Engineer: This site on a DNA alkylation repair protein mixes exposed aromatic rings with many lysines and arginines and a small acidic patch, so a binder has to cover greasy surface while accommodating both kinds of charge. Ours is a nanobody, numbered sequentially along its chain rather than by an antibody scheme.

Target: MNYQDIINKLESLSNPKNIKGMARFGITPKSKILGISIYNLRKIAKEIKKSSSVKTSEDLHAIAKKLWSSNIHEARILASFIEDPTKVTEKQLDQWVKDFDSWDIVDLVSELIAHTPHVIKKINEWANYEEPARNATQSVAGGEFVKRSAFSLIAELAWWDKKMTDKEFIDFFPLIKKAATDERNYVKKSVNWAIRNIGKRNKNLNKKAIKLSREIQKIDSKSARWTAANALRELTSEKIQTRLK

Starting nanobody: QVQLVESGGGLVQAGGSLRLSCAASRRTDDIYVMAWFRQAPGKEREFVAKIDWSRDSTTYGDSVKGRFTISRDNAEYLVYLQMDSLKPEDTAVYYCAASKRGIVSGFAEDYDYWGQGTQVTVSS

A model of the two together, with the target as the first chain:
């Protein structure tokens, strides 16, 4: 399948009725949306990878970049499913992150980014992302999703990565504590998600994450209090304590 | 290998309440999204409610919003659907579903595990 074949297939699966359903889930991107399920996108990704027109990972990388530039929501998600993480460049990531306009694409593309050689650098850059100077009421939704991406990446690494040390996760704690006061819903929830996933890796990180959560709880901020209380409830629960090794 | 088992279905008069439960057959540390779907005879399967405890979110179908509540028991591996102000239109087989990927919407095909269903009948 070449690029045009893929676009034709995506458009053939378009279902405008599904767009309303996706909006109930907060999936309201500014890009064009077709109403296609993740299941169908994963099927198409497998077809592309099996295609006789795809010989190398360079071919997948080229198709992924074209799909992203289409400005179609589902094409961008599909790009992340077919992309080779070893071919992803920092410039590509800097361009893609600015196009994040919905929580689902942030979290789906974070699965790809977590496997690139740039993940630690991008976590640090995006966790410290601040909106351009202007009136507080004029914040852009994209800035919220850029910062969410940092903490979604931490949560993904904490969940899937088998090689990172406890120290490497503890090194994220200053970023997490600083971001815990961010009141924007998608940032707040991802900061909380990152703490909880770190604290579920093992007993040592559980103890460290509980300590961090208690420190965050003392900050005079509604989001910090919520994040800490939510994390403490799970991480101290008997269910989690008896599971950890 | 995960099996989901629904319970709590039955017959109820309009305006009444029921509470459905969904239990996993094993501890499933890697499942953090569960949902309820329903299917009335001759109709397509309809999304009812979703709970995602990793992202701390709940979502409801338009036809049940404000009447149904999805919740999770922290002490057990159980998800509940509290159904209040029941209507004859709520009559269906109710299915529990779960996803490992966690990034799901109202598409039934995105869910990896399904229960056998429990009948809910609302009489007028």
């Amino acid at each position: 399948m070449n690029y045009q074949d893929i676009i034709n297939k995506l458009e053939s699966l378009s279902n405008p009725k599904n767009i309303k359903g996706m909006a109930r889930f907060g999936i309201t991107p500014k890009s064009k949306i077709l109403g296609i399920s993740i299941y169908n996108l994963r099927k198409i990704a497998k077809e592309i990878k099996k295609s006789s027109s795809v010989k190398t990972s360079e071919d997948l990388h080229a198709i992924a970049k074209k799909l992203w530039s289409s400005n179609i929501h589902e094409a961008r998600i599909l790009a992340s499913f077919i992309e080779d993480p070893t071919k992803v460049t920092e410039k590509q990531l800097d361009q893609w992150v600015k196009d994040f306009d919905s929580w689902d694409i942030v979290d789906l593309v974070s699965e790809l980014i977590a496997h690139t050689p740039h993940v630690i650098k991008k976590i640090n850059e995006w966790a410290n992302y601040e909106e351009p100077a202007r009136n507080a009421t004029q914040s852009v939704a994209g800035g919220e999703f850029v910062k969410r991406s940092a903490f979604s990446l931490i949560a993904e690494l904490a969940w899937w990565d088998k090689k990172m040390t406890d120290k490497e996760f503890i090194d994220f704690f200053p970023l997490i504590k600083k971001a815990a006061t961010d009141e924007r819903n998608y940032v707040k929830k991802s900061v909380n998600w990152a703490i909880r996933n770190i604290g579920k890796r093992n007993k040592n990180l559980n103890k460290k994450a509980i300590k961090l959560s208690r420190e965050i709880q003392k900050i005079d901020s509604k989001s910090a209090r919520w994040t800490a209380a939510n994390a403490l409830r799970e991480l101290t629960s008997e269910k989690i304590q008896t599971r950890l090794k | 290998q995960v099996q989901l088992v629904e319970s709590g279905g039955g017959l109820v008069q309009a305006g009444g309440s029921l509470r459905l439960s969904c239990a996993a057959s094993r501890r499933t540390d890697d499942i953090y999204v569960m949902a309820w779907f329903r299917q009335a005879p001759g109709k397509e399967r309809e999304f009812v409610a979703k709970i995602d405890w990793s992202r701390d979110s709940t979502t409801y179908g338009d036809s049940v919003k404000g009447r149904f509540t999805i919740s999770r028991d922290n002490a057990e591996y159980l998800v509940y659907l509290q159904m209040d102000s029941l209507k004859p239109e709520d009559t269906a087989v109710y299915y529990c579903a779960a996803s490992k990927r966690g990034i799901v919407s109202g598409f039934a095909e995105d869910y990896d595990y399904w229960g056998q269903g429990t009948q809910v009948t609302v009489s007028s």

Analyst: Every structure and outcome here comes from computational prediction of the interface, not from measurement.

Engineer: Do Trp53Phe in CDR2 and Gly106Ile in CDR3 strengthen the nanobody's hold on the target?

Analyst: No, predicted binding gets weaker. Ile106 rests against target Gly21 and Phe25, where glycine made little contact, but Phe53 loses the backbone hydrogen bond to target Arg196. Binder Asp29 also loses its salt bridge to target Arg243. These losses may outweigh the gains, which include hydrogen bonds from binder Ser54 to target Trp193.

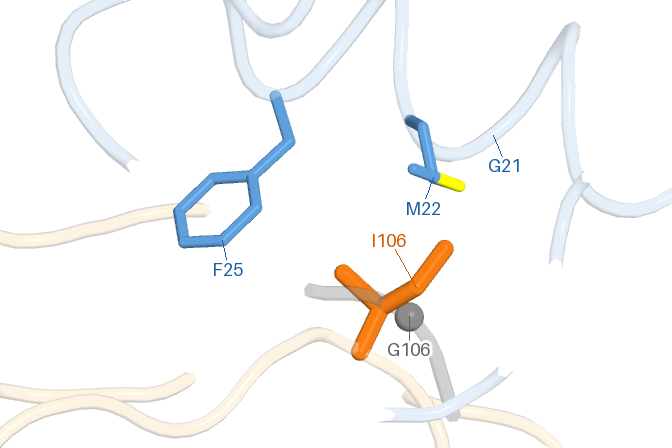
Gly106Ile beside target Gly21, Met22 and Phe25, with the old residue gray, the new one orange and the target blue. Each close-up shows one of several predicted models, with close polar atoms joined by dashes; some don't hold up in repeat predictions, and the text doesn't count them.

Engineer: Before I order Asp56Gly in CDR2 with Ile103Phe in CDR3, do they hurt binding?

Analyst: Yes, predicted binding suffers badly. Asp56 makes a salt bridge and a backbone hydrogen bond to target Lys189 and lies against Trp226, and glycine gives all of that up. Phe103 reaches target Ile27 and Ile38 but leaves Asp107. Stripping the CDR2 contacts is a plausible cause, though the larger ring may contribute.

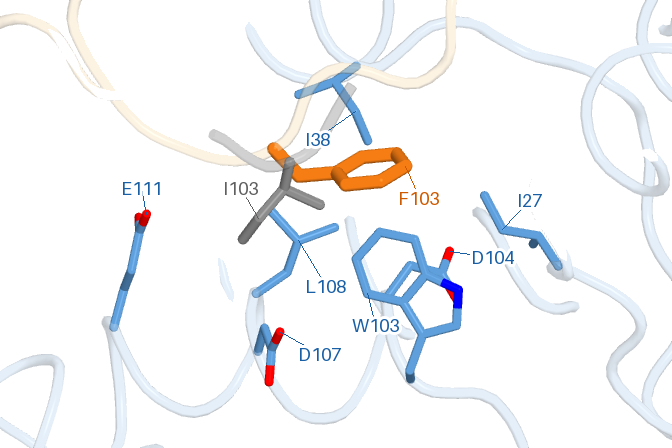
Ile103Phe among target Ile27, Ile38, Trp103, Asp104, Asp107 and Leu108.

Engineer: What would you expect Gly106Lys and Phe107Leu, both in CDR3, to do to binding?

Analyst: Probably weaken it greatly. Phe107 originally covers target Asn18, Met22, Ile36 and Ser37, while Gly106 just brushes target Phe25. This candidate cannot be placed reliably on the target, so there are no new contacts to explain the loss.

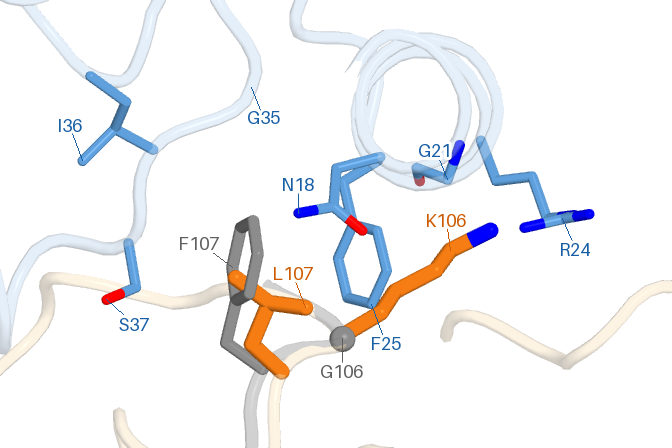
Gly106Lys and Phe107Leu laid onto the earlier pose, near target Asn18, Gly21, Phe25 and Ile36.

Engineer: Do Asp56Leu in CDR2 and Ser105Ala in CDR3 strengthen the hold?

Analyst: Yes, they strengthen predicted binding, and this becomes the best design so far. Leu56 gives up the salt bridge to target Lys189 but keeps the backbone hydrogen bond, and it lies against target Arg196 and Trp226. A tryptophan ring and an arginine's carbon stem plausibly suit a nonpolar partner. Ala105 only grazes target Phe25, which serine contacted more fully. Neither change can take the credit alone.

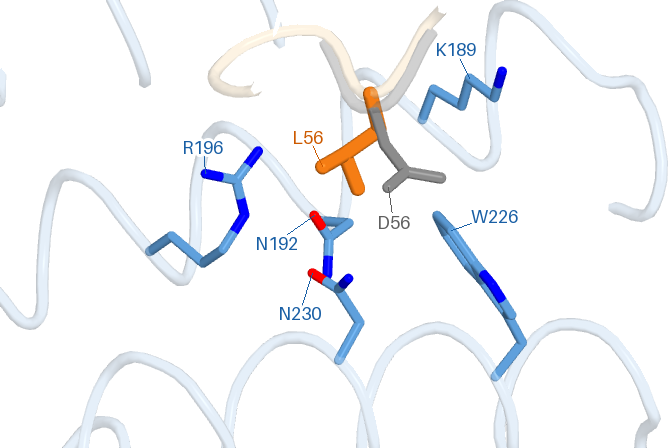
Asp56Leu beside target Lys189, Arg196, Trp226 and Asn230.

Engineer: Before I add Lys50Ser in CDR2 and Phe107Met to that design, do they hurt?

Analyst: No, they are predicted to help, and both are carried forward into the best design so far. Ser50 still meets target Phe25, and Met107 covers the same target residues as phenylalanine: Asn18, Met22, Ile36 and Ser37. Binder Ala105 now settles against target Met22. Flexible methionine may let the loop seat better, or shedding a positive charge may suit this basic surface.

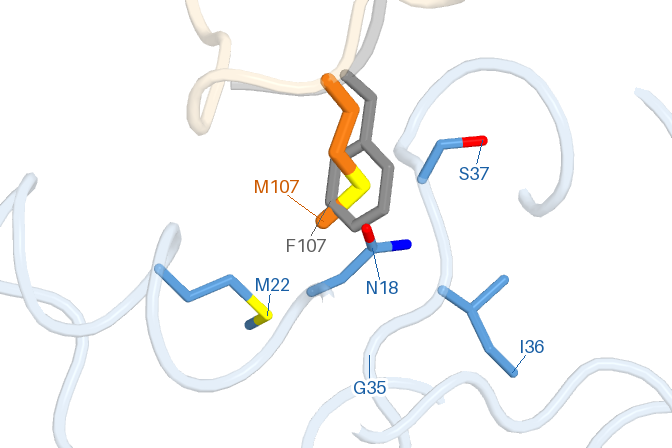
Phe107Met against target Asn18, Met22, Ile36 and Ser37.

Engineer: What should Ala105Val and Asp110Tyr in CDR3 do to binding, if anything?

Analyst: Probably weaken it sharply, and no dependable bound arrangement emerges. In the best design so far, Ala105 touches target Met22, and Asp110 hydrogen-bonds to the backbone of target Ile38 and Tyr39. A compact carboxylate suits backbone amides in a way tyrosine would struggle to copy, but branched valine could also be responsible.

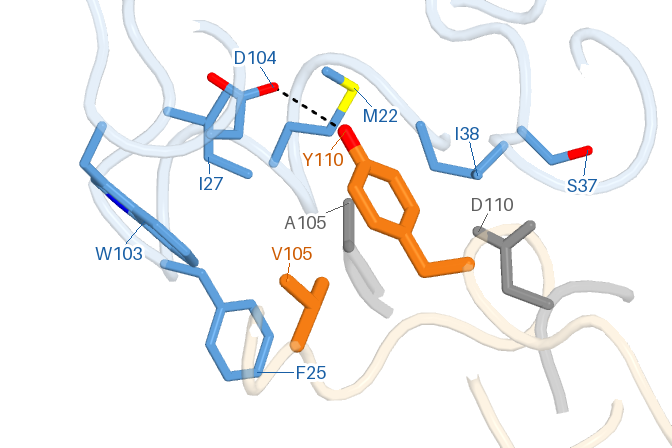
Ala105Val and Asp110Tyr with target Met22, Phe25, Ser37 and Ile38.

Engineer: Do Ile103Arg and Ala105Tyr tighten the grip?

Analyst: No, modelled binding gets weaker. Arg103 trades isoleucine's packing against target Trp103, Asp104, Asp107 and Leu108 for salt bridges to Glu111 and Glu156. Tyr105 keeps target Met22, reaches Ile27 and Ile38, and hydrogen-bonds to Asp104. These contacts look attractive and do not readily explain the result, although binder Arg55 does lose its packing against target Trp193.

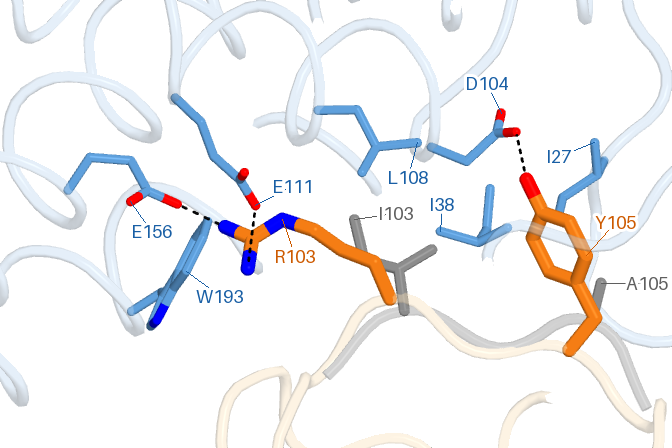
Ile103Arg and Ala105Tyr among target Ile27, Ile38, Asp104, Glu111 and Glu156.

Engineer: Before Met107Phe and Glu109Asp go on the order sheet, do these CDR3 changes hurt?

Analyst: No, the prediction is essentially neutral, and they are not kept. Phe107 covers methionine's patch plus target Gly35. The shorter Asp109 stays against target Tyr39 but loses glutamate's hydrogen bonds to Ser37 and Asn40. Either those bonds contribute little, or the two changes offset each other.

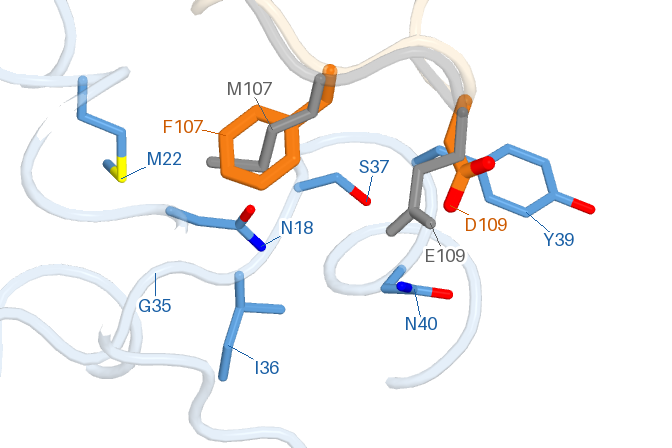
Met107Phe and Glu109Asp beside target Met22, Gly35, Ser37, Tyr39 and Asn40.

Engineer: What do you expect from Arg27Lys in CDR1 with Ser50Arg?

Analyst: Probably weaker binding. Arg27 has no stable target partner, and lysine only skims target Lys239. Arg50 still meets target Phe25, but binder Ala105 comes away from target Met22. A long, charged residue at position 50 may disturb how CDR3 sits.

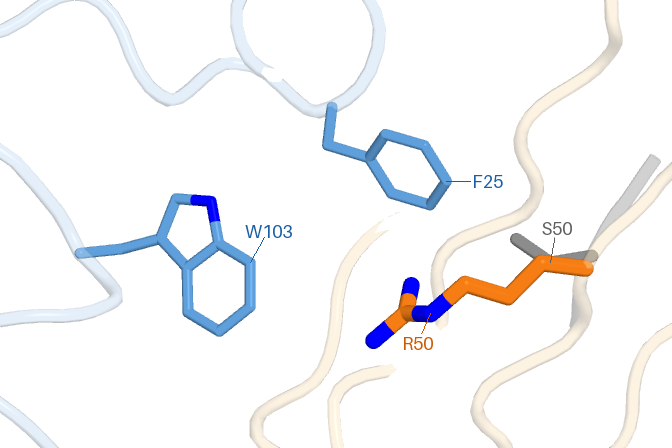
Ser50Arg near target Phe25 and Trp103.

Engineer: Do Ser50Val and Gly106Asn strengthen binding?

Analyst: No, it is predicted to weaken. Val50 keeps the contact with target Phe25, and Asn106 adds one with target Gly21, yet binder Ala105 again loses target Met22. A side chain at 106 may cost the loop a shape that glycine allows, though valine's part is not separated out.

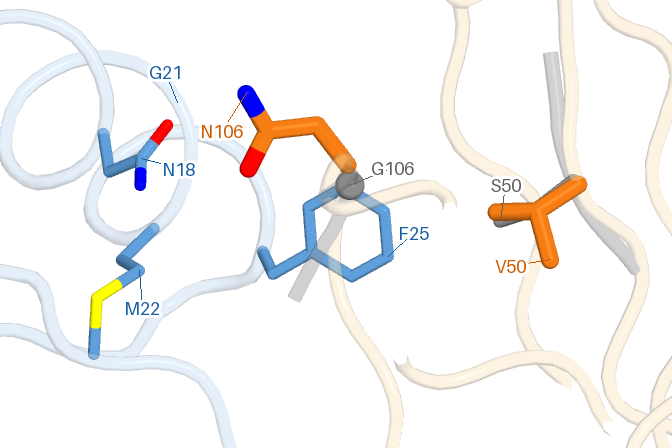
Ser50Val and Gly106Asn with target Asn18, Gly21, Met22 and Phe25.

Engineer: If I order Ser50Gly with Asp110Pro, does binding suffer?

Analyst: Yes, severely in the prediction, which finds no trustworthy placement. Glycine removes the side chain that met target Phe25. Proline restricts the loop and cannot make aspartate's hydrogen bonds to the target backbone at Ile38 and Tyr39. Either could matter, but that is inference from the earlier structure.

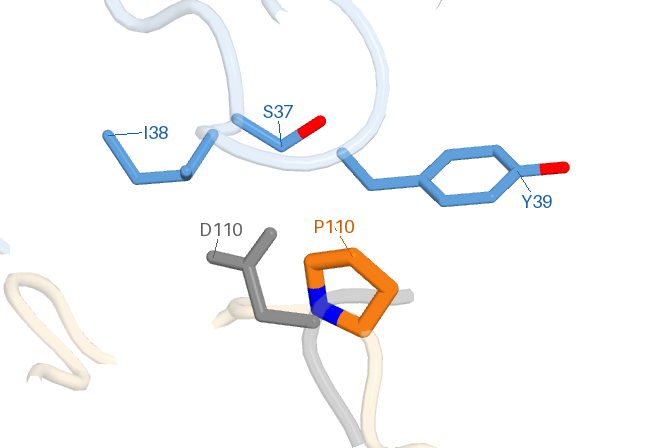
Asp110Pro laid onto the earlier pose, beside target Ser37, Ile38 and Tyr39.

Engineer: What would Ser50Lys and Ala105Gly do to binding strength?

Analyst: Probably reduce it greatly, and where this candidate sits is uncertain. The starting design accommodates Lys50 against target Phe25, so suspicion falls on Gly105 or the combination. Glycine removes the methyl group at a position touching target Met22 and, next to binder Gly106, may leave the loop too flexible.

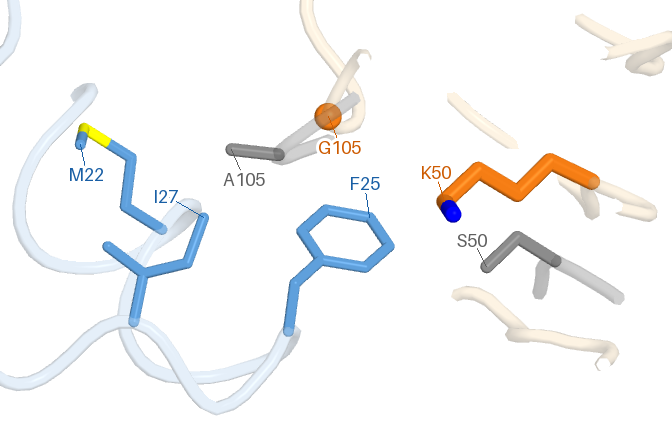
Ser50Lys and Ala105Gly near target Met22, Phe25 and Ile27.

Engineer: Do Ser54Gly and Arg55Ile in CDR2 improve the hold?

Analyst: No, computed binding gets much weaker. Ser54 lies against target Trp193 and makes a backbone hydrogen bond to Arg196. Arg55 rests against target Trp103 and Trp193 while pairing with Asp107. Afterwards, Gly54 scarcely reaches target Arg196 and Ile55 meets only Lys189. Binder Trp53 and Leu56 lose their backbone hydrogen bonds too, suggesting that this pair helps seat the whole loop.

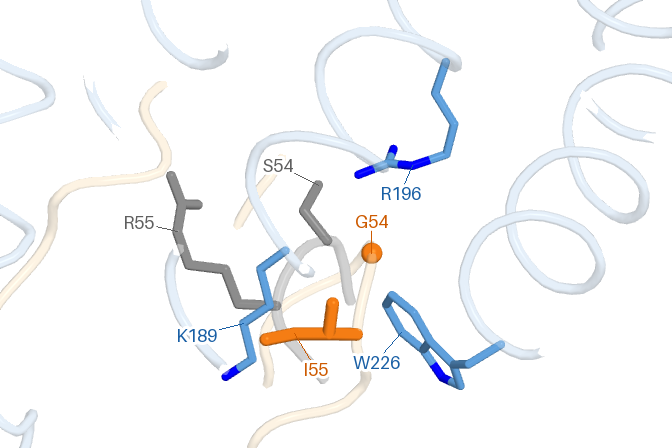
Ser54Gly and Arg55Ile near target Lys189, Arg196 and Trp226, with the old binder laid onto the new pose.

Engineer: Before I order Tyr32Asp in CDR1 with Ile103Ser, do they hurt?

Analyst: No, predicted binding stays about level, and the best design so far is unchanged. Tyr32 loses its packing and hydrogen bond with target Trp159, and Ile103 loses the patch around target Trp103 and Leu108. Neither replacement finds a lasting partner, so the contacts do not explain why this is tolerated.

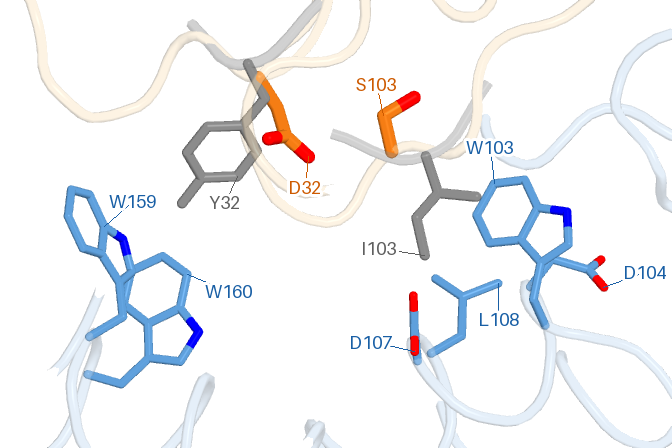
Tyr32Asp and Ile103Ser with target Trp103, Asp104, Leu108 and Trp159.

Engineer: What effect would you expect from Arg27Phe and Gly106Asp?

Analyst: Probably much weaker binding, with no convincing docked structure. Neither original residue makes much contact, so lost packing is an unlikely cause. Every candidate replacing Gly106 has fared worse, which hints at a need for glycine's small size or backbone freedom, though each carries a second change.

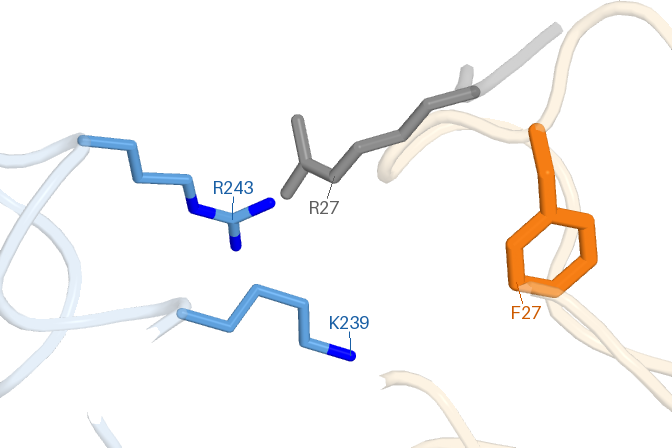
Arg27Phe laid onto the earlier pose, near target Lys239 and Arg243.

Engineer: Do Ile103Phe and Met107Phe strengthen the hold?

Analyst: No, predicted binding gets weaker. Phe107 keeps methionine's partners, while Phe103 gains target Ile38 and loses Asp104. Phe107 also appears in a neutral candidate, whereas both candidates with Phe103 lose ground, so bulk at 103 is the likelier cause.

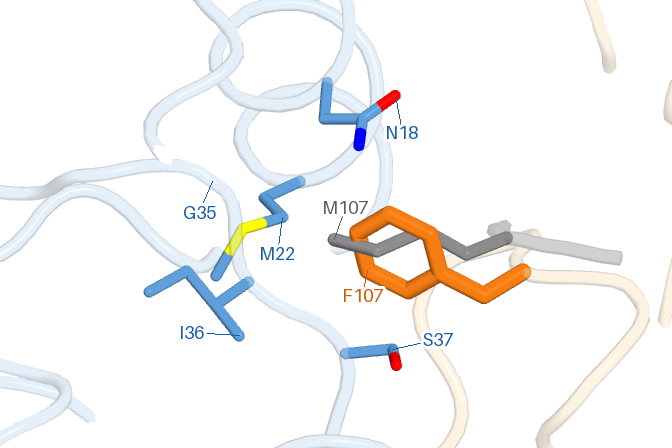
Met107Phe against target Asn18, Met22, Gly35, Ile36 and Ser37.

Engineer: Which design is best overall?

Analyst: The one carrying Lys50Ser, Asp56Leu, Ser105Ala and Phe107Met. It is predicted to bind far better than the start, and its interface is modelled with confidence.

Final nanobody: QVQLVESGGGLVQAGGSLRLSCAASRRTDDIYVMAWFRQAPGKEREFVASIDWSRLSTTYGDSVKGRFTISRDNAEYLVYLQMDSLKPEDTAVYYCAASKRGIVAGMAEDYDYWGQGTQVTVSS

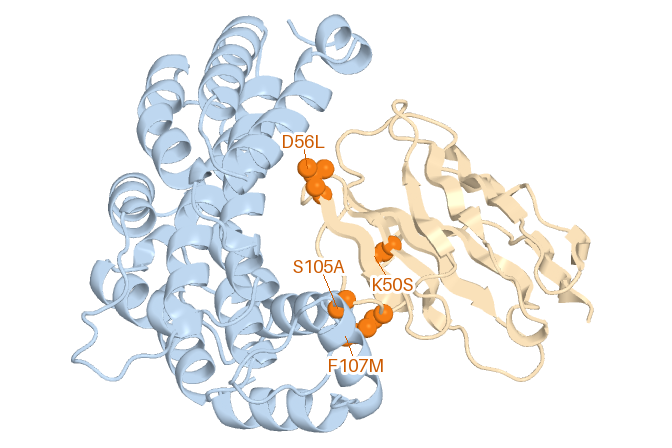
The whole final complex, with the target pale blue, the binder pale orange and the side chains that differ from the start as orange spheres.

Engineer: So what does this target want from a binder?

Analyst: The predictions favor an interface carried by CDR2 and CDR3. In CDR2, that means a small serine at 50 against target Phe25, Ser54 and Arg55 engaging target Trp193 with the arginine paired to Asp107, and a nonpolar leucine at 56 against target Trp226. In CDR3, they favor alanine at 105 by target Met22, glycine at 106, methionine or perhaps phenylalanine at 107, and aspartate at 110 facing the target backbone. Binder positions 32 and 109 look more forgiving, and 103 seems to tolerate shrinking better than growing.

They disfavor phenylalanine or arginine at 103, long basic residues at 50, and replacing Ala105, Gly106, Asp110 or the Ser54 and Arg55 pair. Since every change comes with a partner, these preferences are inferences, but together they favor preserving how the two loops sit over simply adding contacts.